Interviewer: The target is a DUF2590 family protein from Oceanospirillaceae: MSTYIDLLIENDDIVTDDAGQPLLITDRDVIAQDINHAIRESGLLSDLIGERNQQRRAMIRKKLRTVVENDSRVTPGTSSVSETLSSTKEIYLVITAETEFGLITIGAN

The starting minibinder is: MSEAEKKIEEYLKKEGLEEKVEEILEAYRKGDLNNILYLIWEFYKKKGLSRENIDKSGEVSAYVVKIIKENQ

Predicted starting complex, target first:
Amino acid sequence: MSTYIDLLIENDDIVTDDAGQPLLITDRDVIAQDINHAIRESGLLSDLIGERNQQRRAMIRKKLRTVVENDSRVTPGTSSVSETLSSTKEIYLVITAETEFGLITIGAN
Amino acid sequence: MSEAEKKIEEYLKKEGLEEKVEEILEAYRKGDLNNILYLIWEFYKKKGLSRENIDKSGEVSAYVVKIIKENQ
């Protein structure tokens, strides 16, 4: 049924339901969680947030695509990293990629 | 129709995704952001998996996310 099963991890801790049982994630969610962790460990999000030069921001977004596509479960060439600025000056980052289980989405910020 | 739904519909029509409007609005009403992004992706995937189409899918998706976040 599911190929990939793992625990849901938030803030380096296991997430539990109201009964105290660990929450589980499968397939696309496992892949998205793994890639989100790889993105966080790369330091590229910090680089992007601190960079005001638009050409350098575009290069950082290309590096983020490389991190995403390093995962062998991602279909090469299908990643996208897009950002938009909210009215309150927050940056919303939308990262998507195709996998054998369908499109995964990874939001940041 | 909510303000967010009107903005989403208007934007999607402007970008040429009129055929996806009803499915995307239904997903929005269910709070199913992942399905919204999938529907946008599917539209551009049908045009071909070129870098241009993938980038456009990301651009459209990011703007729809902006509308949603700004109207919660």

Designer: Every structure and outcome here is a computed prediction, with nothing measured.

Interviewer: Does the binder lose or gain affinity with E15Q and K66F?

Designer: It gains predicted affinity and becomes the template, the design that further changes build on. Binder position 15, in helix 1, has no lasting target contact either way. In helix 4, Lys66 rests against target Thr84, while Phe66 also reaches target Tyr92. Binder Glu70 gains a hydrogen bond to that tyrosine, though Ala62 loses touch with target Thr84. Aromatic packing may help, but the two changes aren't separated.

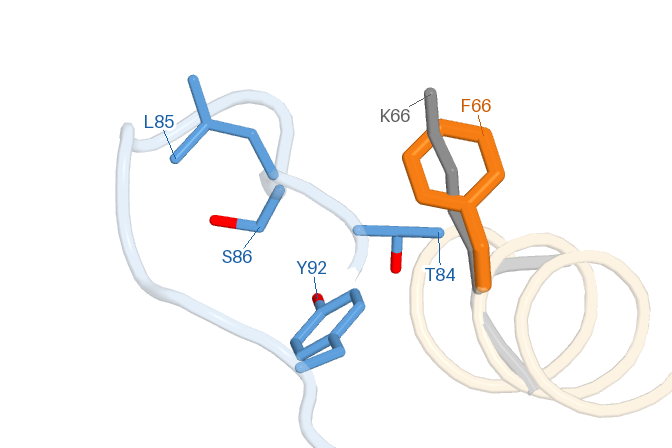
K66F beside target Thr84 and Tyr92, with the old side chain gray, the new one orange and target residues blue. In every panel, a dashed line is a polar contact in that particular model; some don't hold up in repeat predictions, and the text doesn't count them.

Interviewer: Is N34Y deleterious to binding?

Designer: Yes, severely so in the prediction, and the template stays. Binder Asn34, in helix 3, hydrogen-bonds to target Thr105. With tyrosine there, this design has no reliable placement on the target, so contacts can't explain the drop.

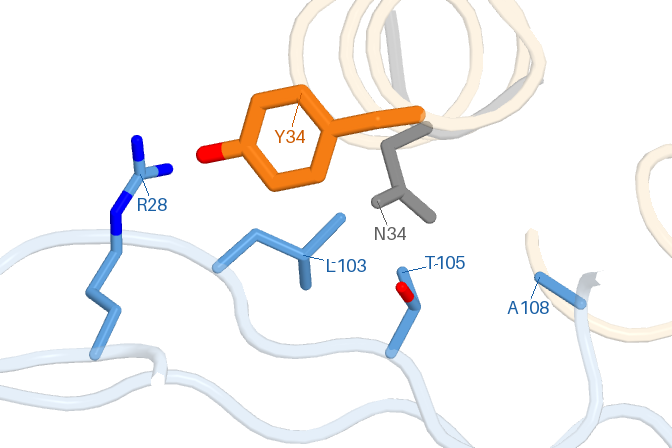
N34Y near target Arg28, Leu103 and Thr105.

Interviewer: What would you expect from Y38F with G58D?

Designer: Expect much weaker binding. Binder Tyr38 only grazes target Leu103, while the Gly58 backbone hydrogen-bonds to target Ser82. The variant's position is uncertain. Glycine may let helix 4 approach the target strand more closely than aspartate can, although Y38F could contribute.

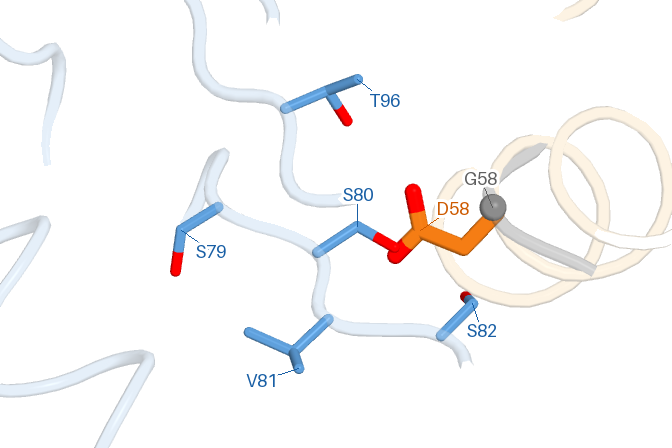
G58D near target Ser80, Val81 and Ser82.

Interviewer: W41R with F66K would impair recognition of the target. True?

Designer: True, predicted recognition is impaired. Like binder Trp41, Arg41 lies against target Glu98 and Leu103. It also forms a salt bridge with that glutamate and hydrogen bonds to target Thr96 and the Thr78 backbone. However, binder Lys66 and Glu70 both lose contact with target Tyr92, which may outweigh those gains.

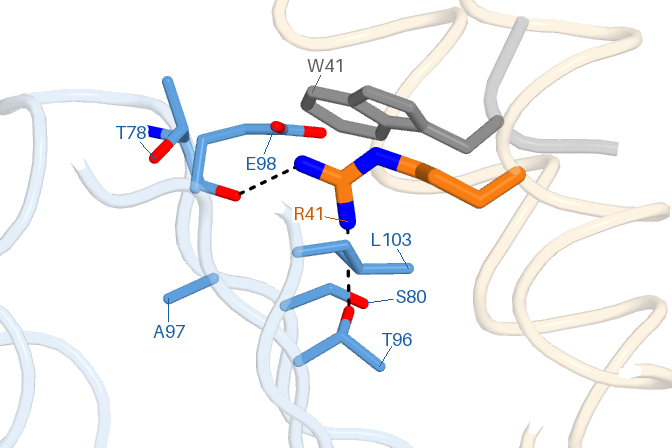
W41R among target Thr78, Thr96, Glu98 and Leu103.

Interviewer: If we make K45R, G58K and Y63N, do we lose affinity?

Designer: Yes, computed affinity falls sharply. In the template, Lys45 forms a salt bridge with target Glu98, Gly58 bonds to target Ser82, and Tyr63 brushes target Thr84. No dependable complex emerges for the variant. Crowding at binder position 58 is one possible cause.

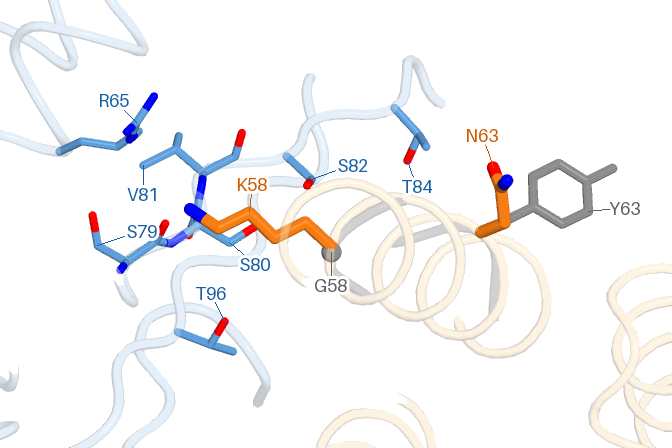
G58K and Y63N near target Ser80, Ser82 and Thr84.

Interviewer: Any binding benefit from I54Y with F66S?

Designer: None, the pair is a large predicted liability. Binder Ile54 sits against target Thr78, and Phe66 against target Thr84 and Tyr92. The new contacts are unresolved, but tyrosine may be too bulky for the first site, or serine too small for the second.

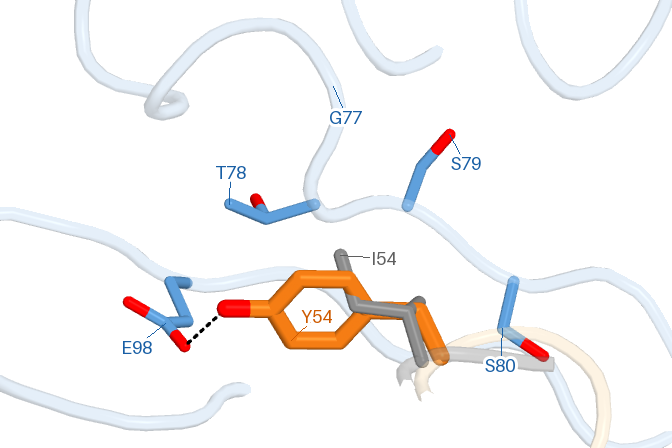
I54Y beside target Thr78 and Ser80.

Interviewer: Does a variant with W41Y, K45R and G58Y lose or gain affinity?

Designer: It loses a great deal of predicted affinity and finds no clear docking position. Binder Trp41 and Lys45 both engage target Glu98, and even similar side chains differ in reach. A ring replacing Gly58 could also obstruct the backbone bond to target Ser82.

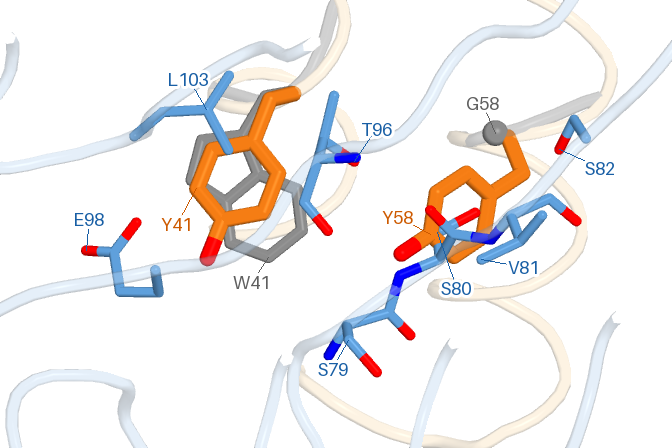
G58Y and W41Y with target Ser82, Glu98 and Leu103.

Interviewer: Is K45Y with E70N deleterious?

Designer: Yes, strongly, as modelled. Tyrosine lacks the charge that pairs binder Lys45 with target Glu98. Asparagine is neutral and shorter than binder Glu70, which hydrogen-bonds to target Ser87 and Tyr92. Either loss could matter, but the variant's geometry is too uncertain to say.

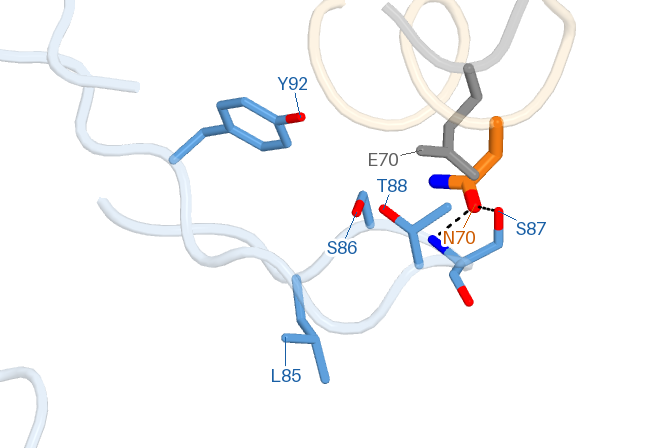
E70N near target Ser86, Ser87 and Tyr92.

Interviewer: What should I expect from L33I, L37A and K45F?

Designer: Expect far weaker binding, with no settled arrangement. Along binder helix 3, Leu33 touches target Ala108, Leu37 meets target Thr105, and Lys45 pairs with target Glu98. Reshaping one leucine, shortening the other and removing the charge may together loosen that helix's hold.

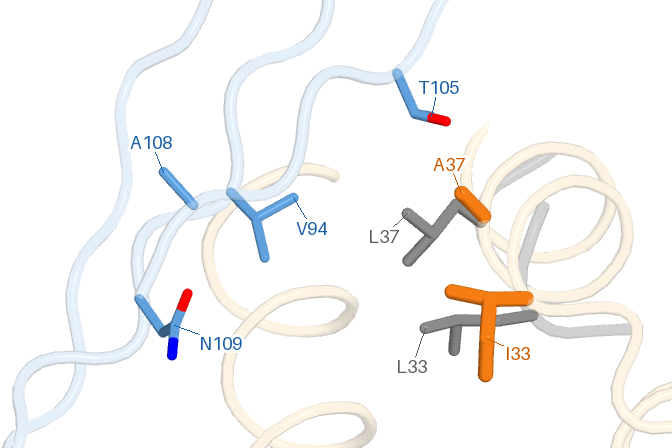
L37A and L33I near target Thr105 and Ala108.

Interviewer: A62V would impair recognition. True?

Designer: Not true; predicted recognition improves, and this becomes the template. In helix 4, binder Ala62 touches target Ser82. Val62 keeps that contact and extends to target Glu83, Thr84, Tyr92 and Val94, while binder Phe66 gains target Leu85 and Ser86. Valine's branched, nonpolar side chain seems to fill a gap over the strands.

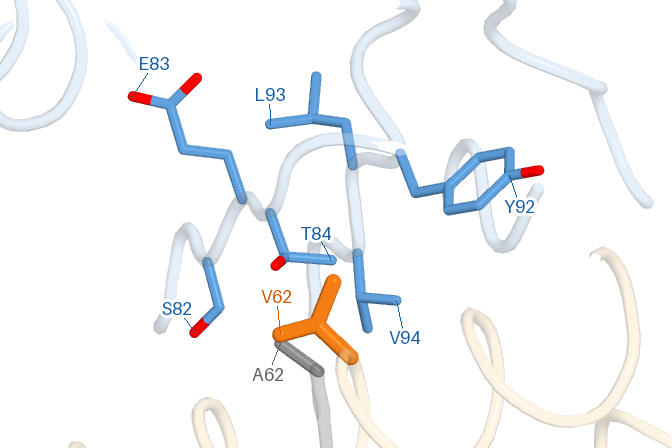
A62V among target Ser82, Thr84, Tyr92 and Val94.

Interviewer: If we make N34Y, I54L and S61A, do we lose affinity?

Designer: No, we gain predicted affinity, and all three enter the template. Binder Tyr34 gives up asparagine's hydrogen bond to target Thr105, but lies against target Arg28, Leu103 and Thr105, hydrogen-bonding to Arg28 and the Leu103 backbone. Binder Leu54 still meets target Thr78 and adds a backbone bond to target Ser80. Binder position 61 skims target Val94 either way, and Trp41 loses its hydrogen bond to target Glu98. N34Y alone fares badly on the earlier template, so its effect apparently depends on the rest of the binder, and no single change earns the credit.

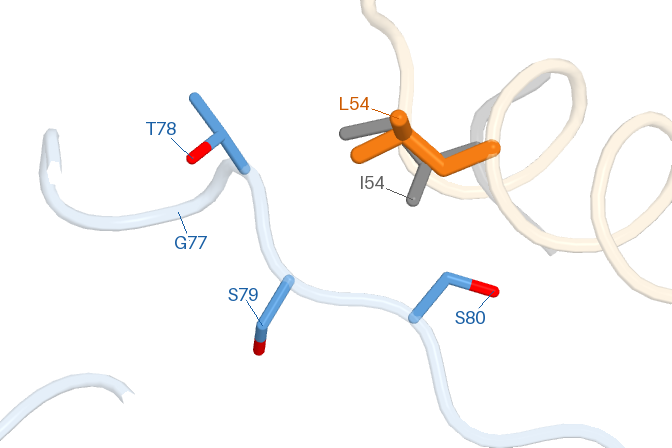
I54L beside target Thr78 and Ser80.

Interviewer: Any benefit from Y34F, G58R and A61D?

Designer: None; predicted binding is far worse, with no trustworthy placement. Phenylalanine lacks the hydroxyl that probably links binder Tyr34 to target Arg28 and Leu103. Binder Arg58 may crowd target Ser82, and Asp61 would put a charge near the target's nonpolar Val94.

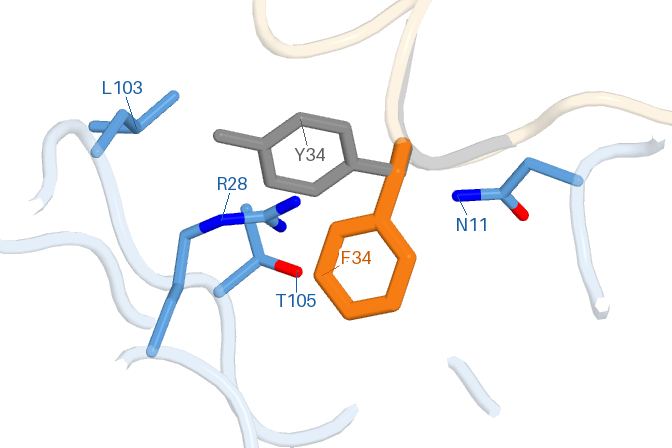
Y34F near target Arg28, Leu103 and Thr105.

Interviewer: Does V62A lose or gain affinity?

Designer: It loses computed affinity, so valine stays. Binder Ala62 retains target Ser82 and Val94 but no longer reaches Glu83, Thr84 or Tyr92, and binder Phe66 slips off target Leu85. This reversal supports the idea that valine fills useful space.

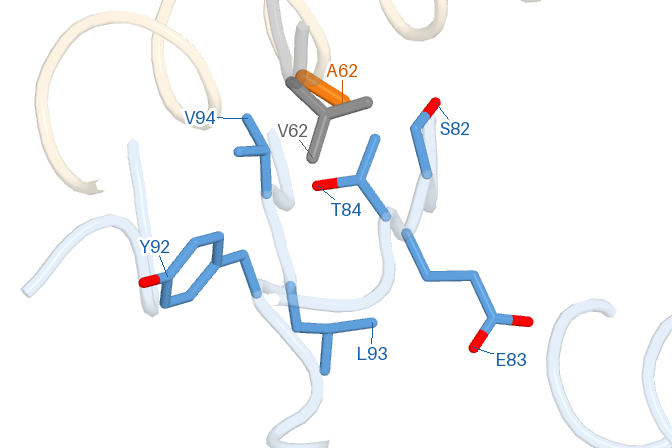
V62A among target Ser82, Thr84, Tyr92 and Val94.

Interviewer: Is the combination of R51Q, D55S and E70L deleterious?

Designer: Yes, the predicted damage is large. Binder Arg51 lies against target Arg65 despite their like charges, and hydrogen-bonds to the target backbone at Gly77 and Ser79. Gln51 merely grazes that area. Binder Ser55 loses aspartate's faint contact with target Ser82, and Leu70 gives up the bonds to target Ser87 and Tyr92. Binder Phe66 also loses target Leu85. The missing hydrogen bonds probably outweigh any relief from repulsion.

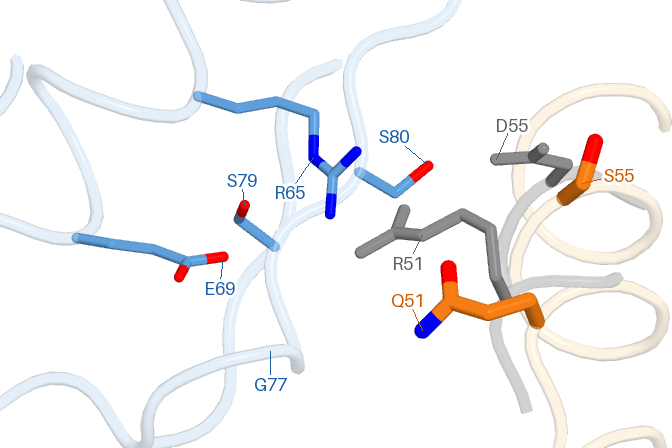
R51Q and D55S near target Arg65, Gly77 and Ser79.

Interviewer: What would you expect from W41R with K45Y?

Designer: Expect much weaker binding. The binder gives up both Trp41's ring against target Glu98 and Leu103, and Lys45's salt bridge. Arg41 pairs with target Glu98 in an earlier round, but here no credible complex shows it compensating.

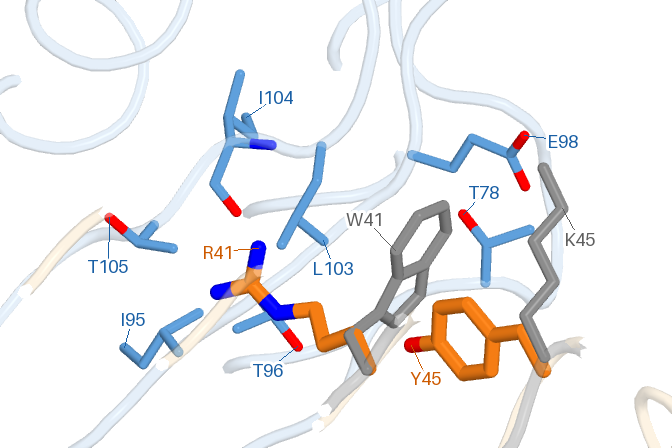
W41R and K45Y near target Glu98 and Leu103.

Interviewer: R51E, G58V and E70S would impair recognition. True?

Designer: True, modelled recognition suffers badly, and the new contacts can't be read. Binder Glu51 might seem to suit target Arg65, but it cannot donate arginine's hydrogen bonds to the target backbone. Val58 adds bulk near target Ser82, and Ser70 may fall short of target Ser87 and Tyr92.

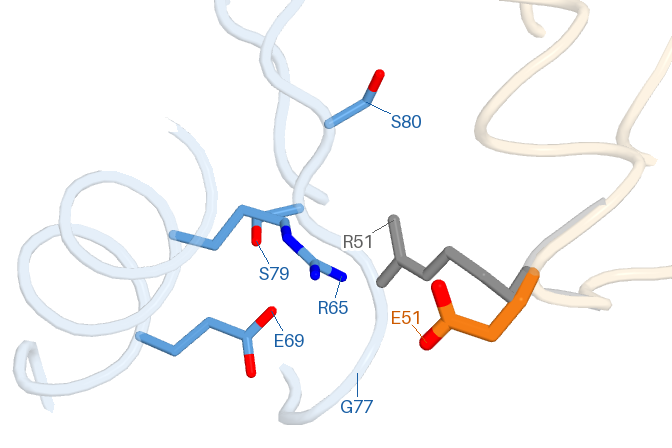
R51E near target Arg65, Glu69, Gly77 and Ser79.

Interviewer: If we make L54P, do we lose affinity?

Designer: Yes, predicted affinity drops steeply, leaving no well-defined complex. Binder Leu54 rests on target Thr78 and bonds through its backbone to target Ser80. Proline lacks an amide hydrogen and constrains the backbone, so it may distort helix 4 where it meets the target.

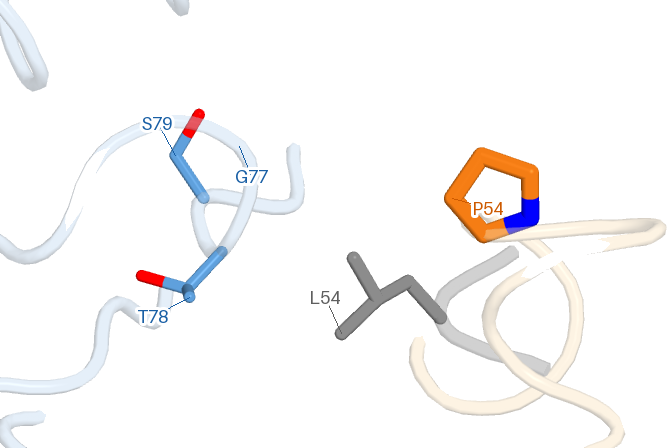
L54P beside target Gly77, Thr78 and Ser79.

Interviewer: Any benefit from W41R, R51L and V62I?

Designer: None, they are a major predicted liability, and the binder's placement is unclear. Its Arg41 replaces the ring against target Leu103, Leu51 has no side-chain donors for target Gly77 and Ser79, and Ile62 might overfill valine's space. This round can't apportion the blame.

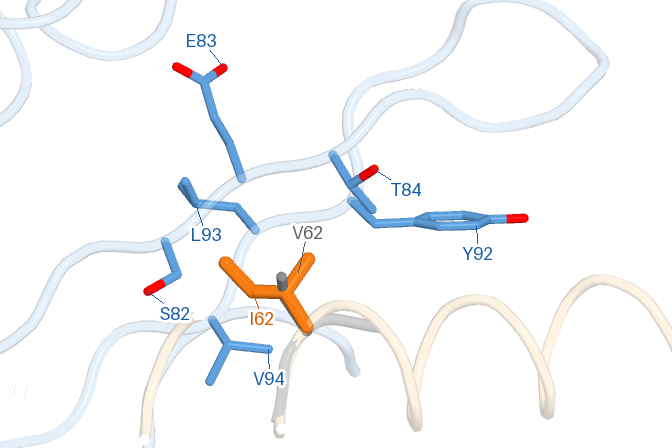
V62I among target Ser82, Thr84, Tyr92 and Val94.

Interviewer: Does R51V with D55S lose or gain affinity?

Designer: It loses heavily in the prediction, with no convincing bound arrangement. Binder Asp55 hardly reaches target Ser82, so losing Arg51's bonds to target Gly77 and Ser79 seems the likelier cause, though neither change appears alone.

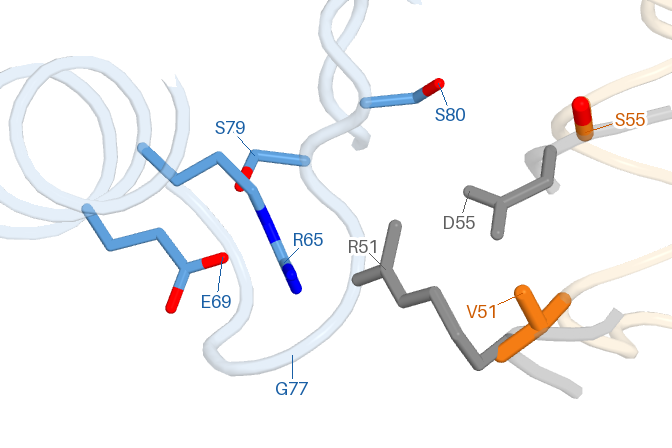
R51V and D55S near target Arg65, Gly77 and Ser79.

Interviewer: Which design is best overall?

Designer: The template carrying E15Q, N34Y, I54L, S61A, A62V and K66F: MSEAEKKIEEYLKKQGLEEKVEEILEAYRKGDLYNILYLIWEFYKKKGLSRENLDKSGEVAVYVVFIIKENQ

Its predicted binding is far better than the starting design's, and its interface is modelled with confidence.

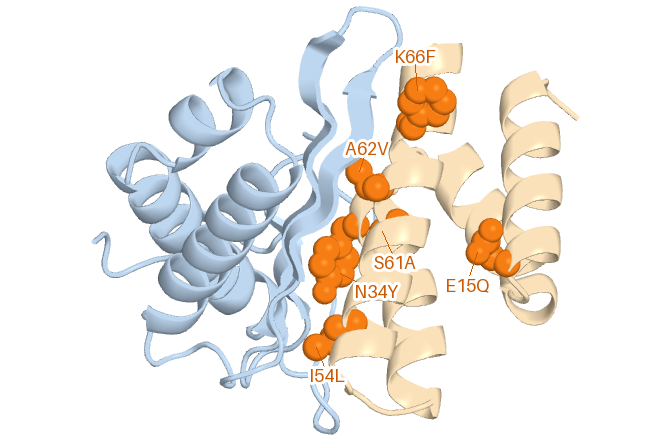
The final complex, with the target pale blue, the binder pale orange and side chains that differ from the start as orange spheres.

Interviewer: What does this target want from a binder?

Designer: The predictions favor close nonpolar packing from helix 4 across the target's Thr84, Tyr92 and Val94. Binder Val62 has the clearest support, alongside Val65 and an aromatic Phe66. They also favor an aliphatic residue at binder position 54 against target Thr78, and glycine at 58 beside target Ser82. Hydrogen bonds flank that packing, from binder Arg51 to the target's Gly77 and Ser79, and from binder Glu70 to its Ser87 and Tyr92.

On helix 3, the favored design sets Leu37 against target Thr105, the rings of Tyr38 and Trp41 against target Leu103, and a positive Lys45 beside target Glu98. Binder Tyr34 reaches target Arg28, but is favored only in company with other changes.

The predictions disfavor proline at binder position 54 and shrinking Val62. They also disfavor designs that add a side chain at 58 or replace Trp41, Lys45, Arg51 or Glu70, though that evidence comes entirely from combined changes.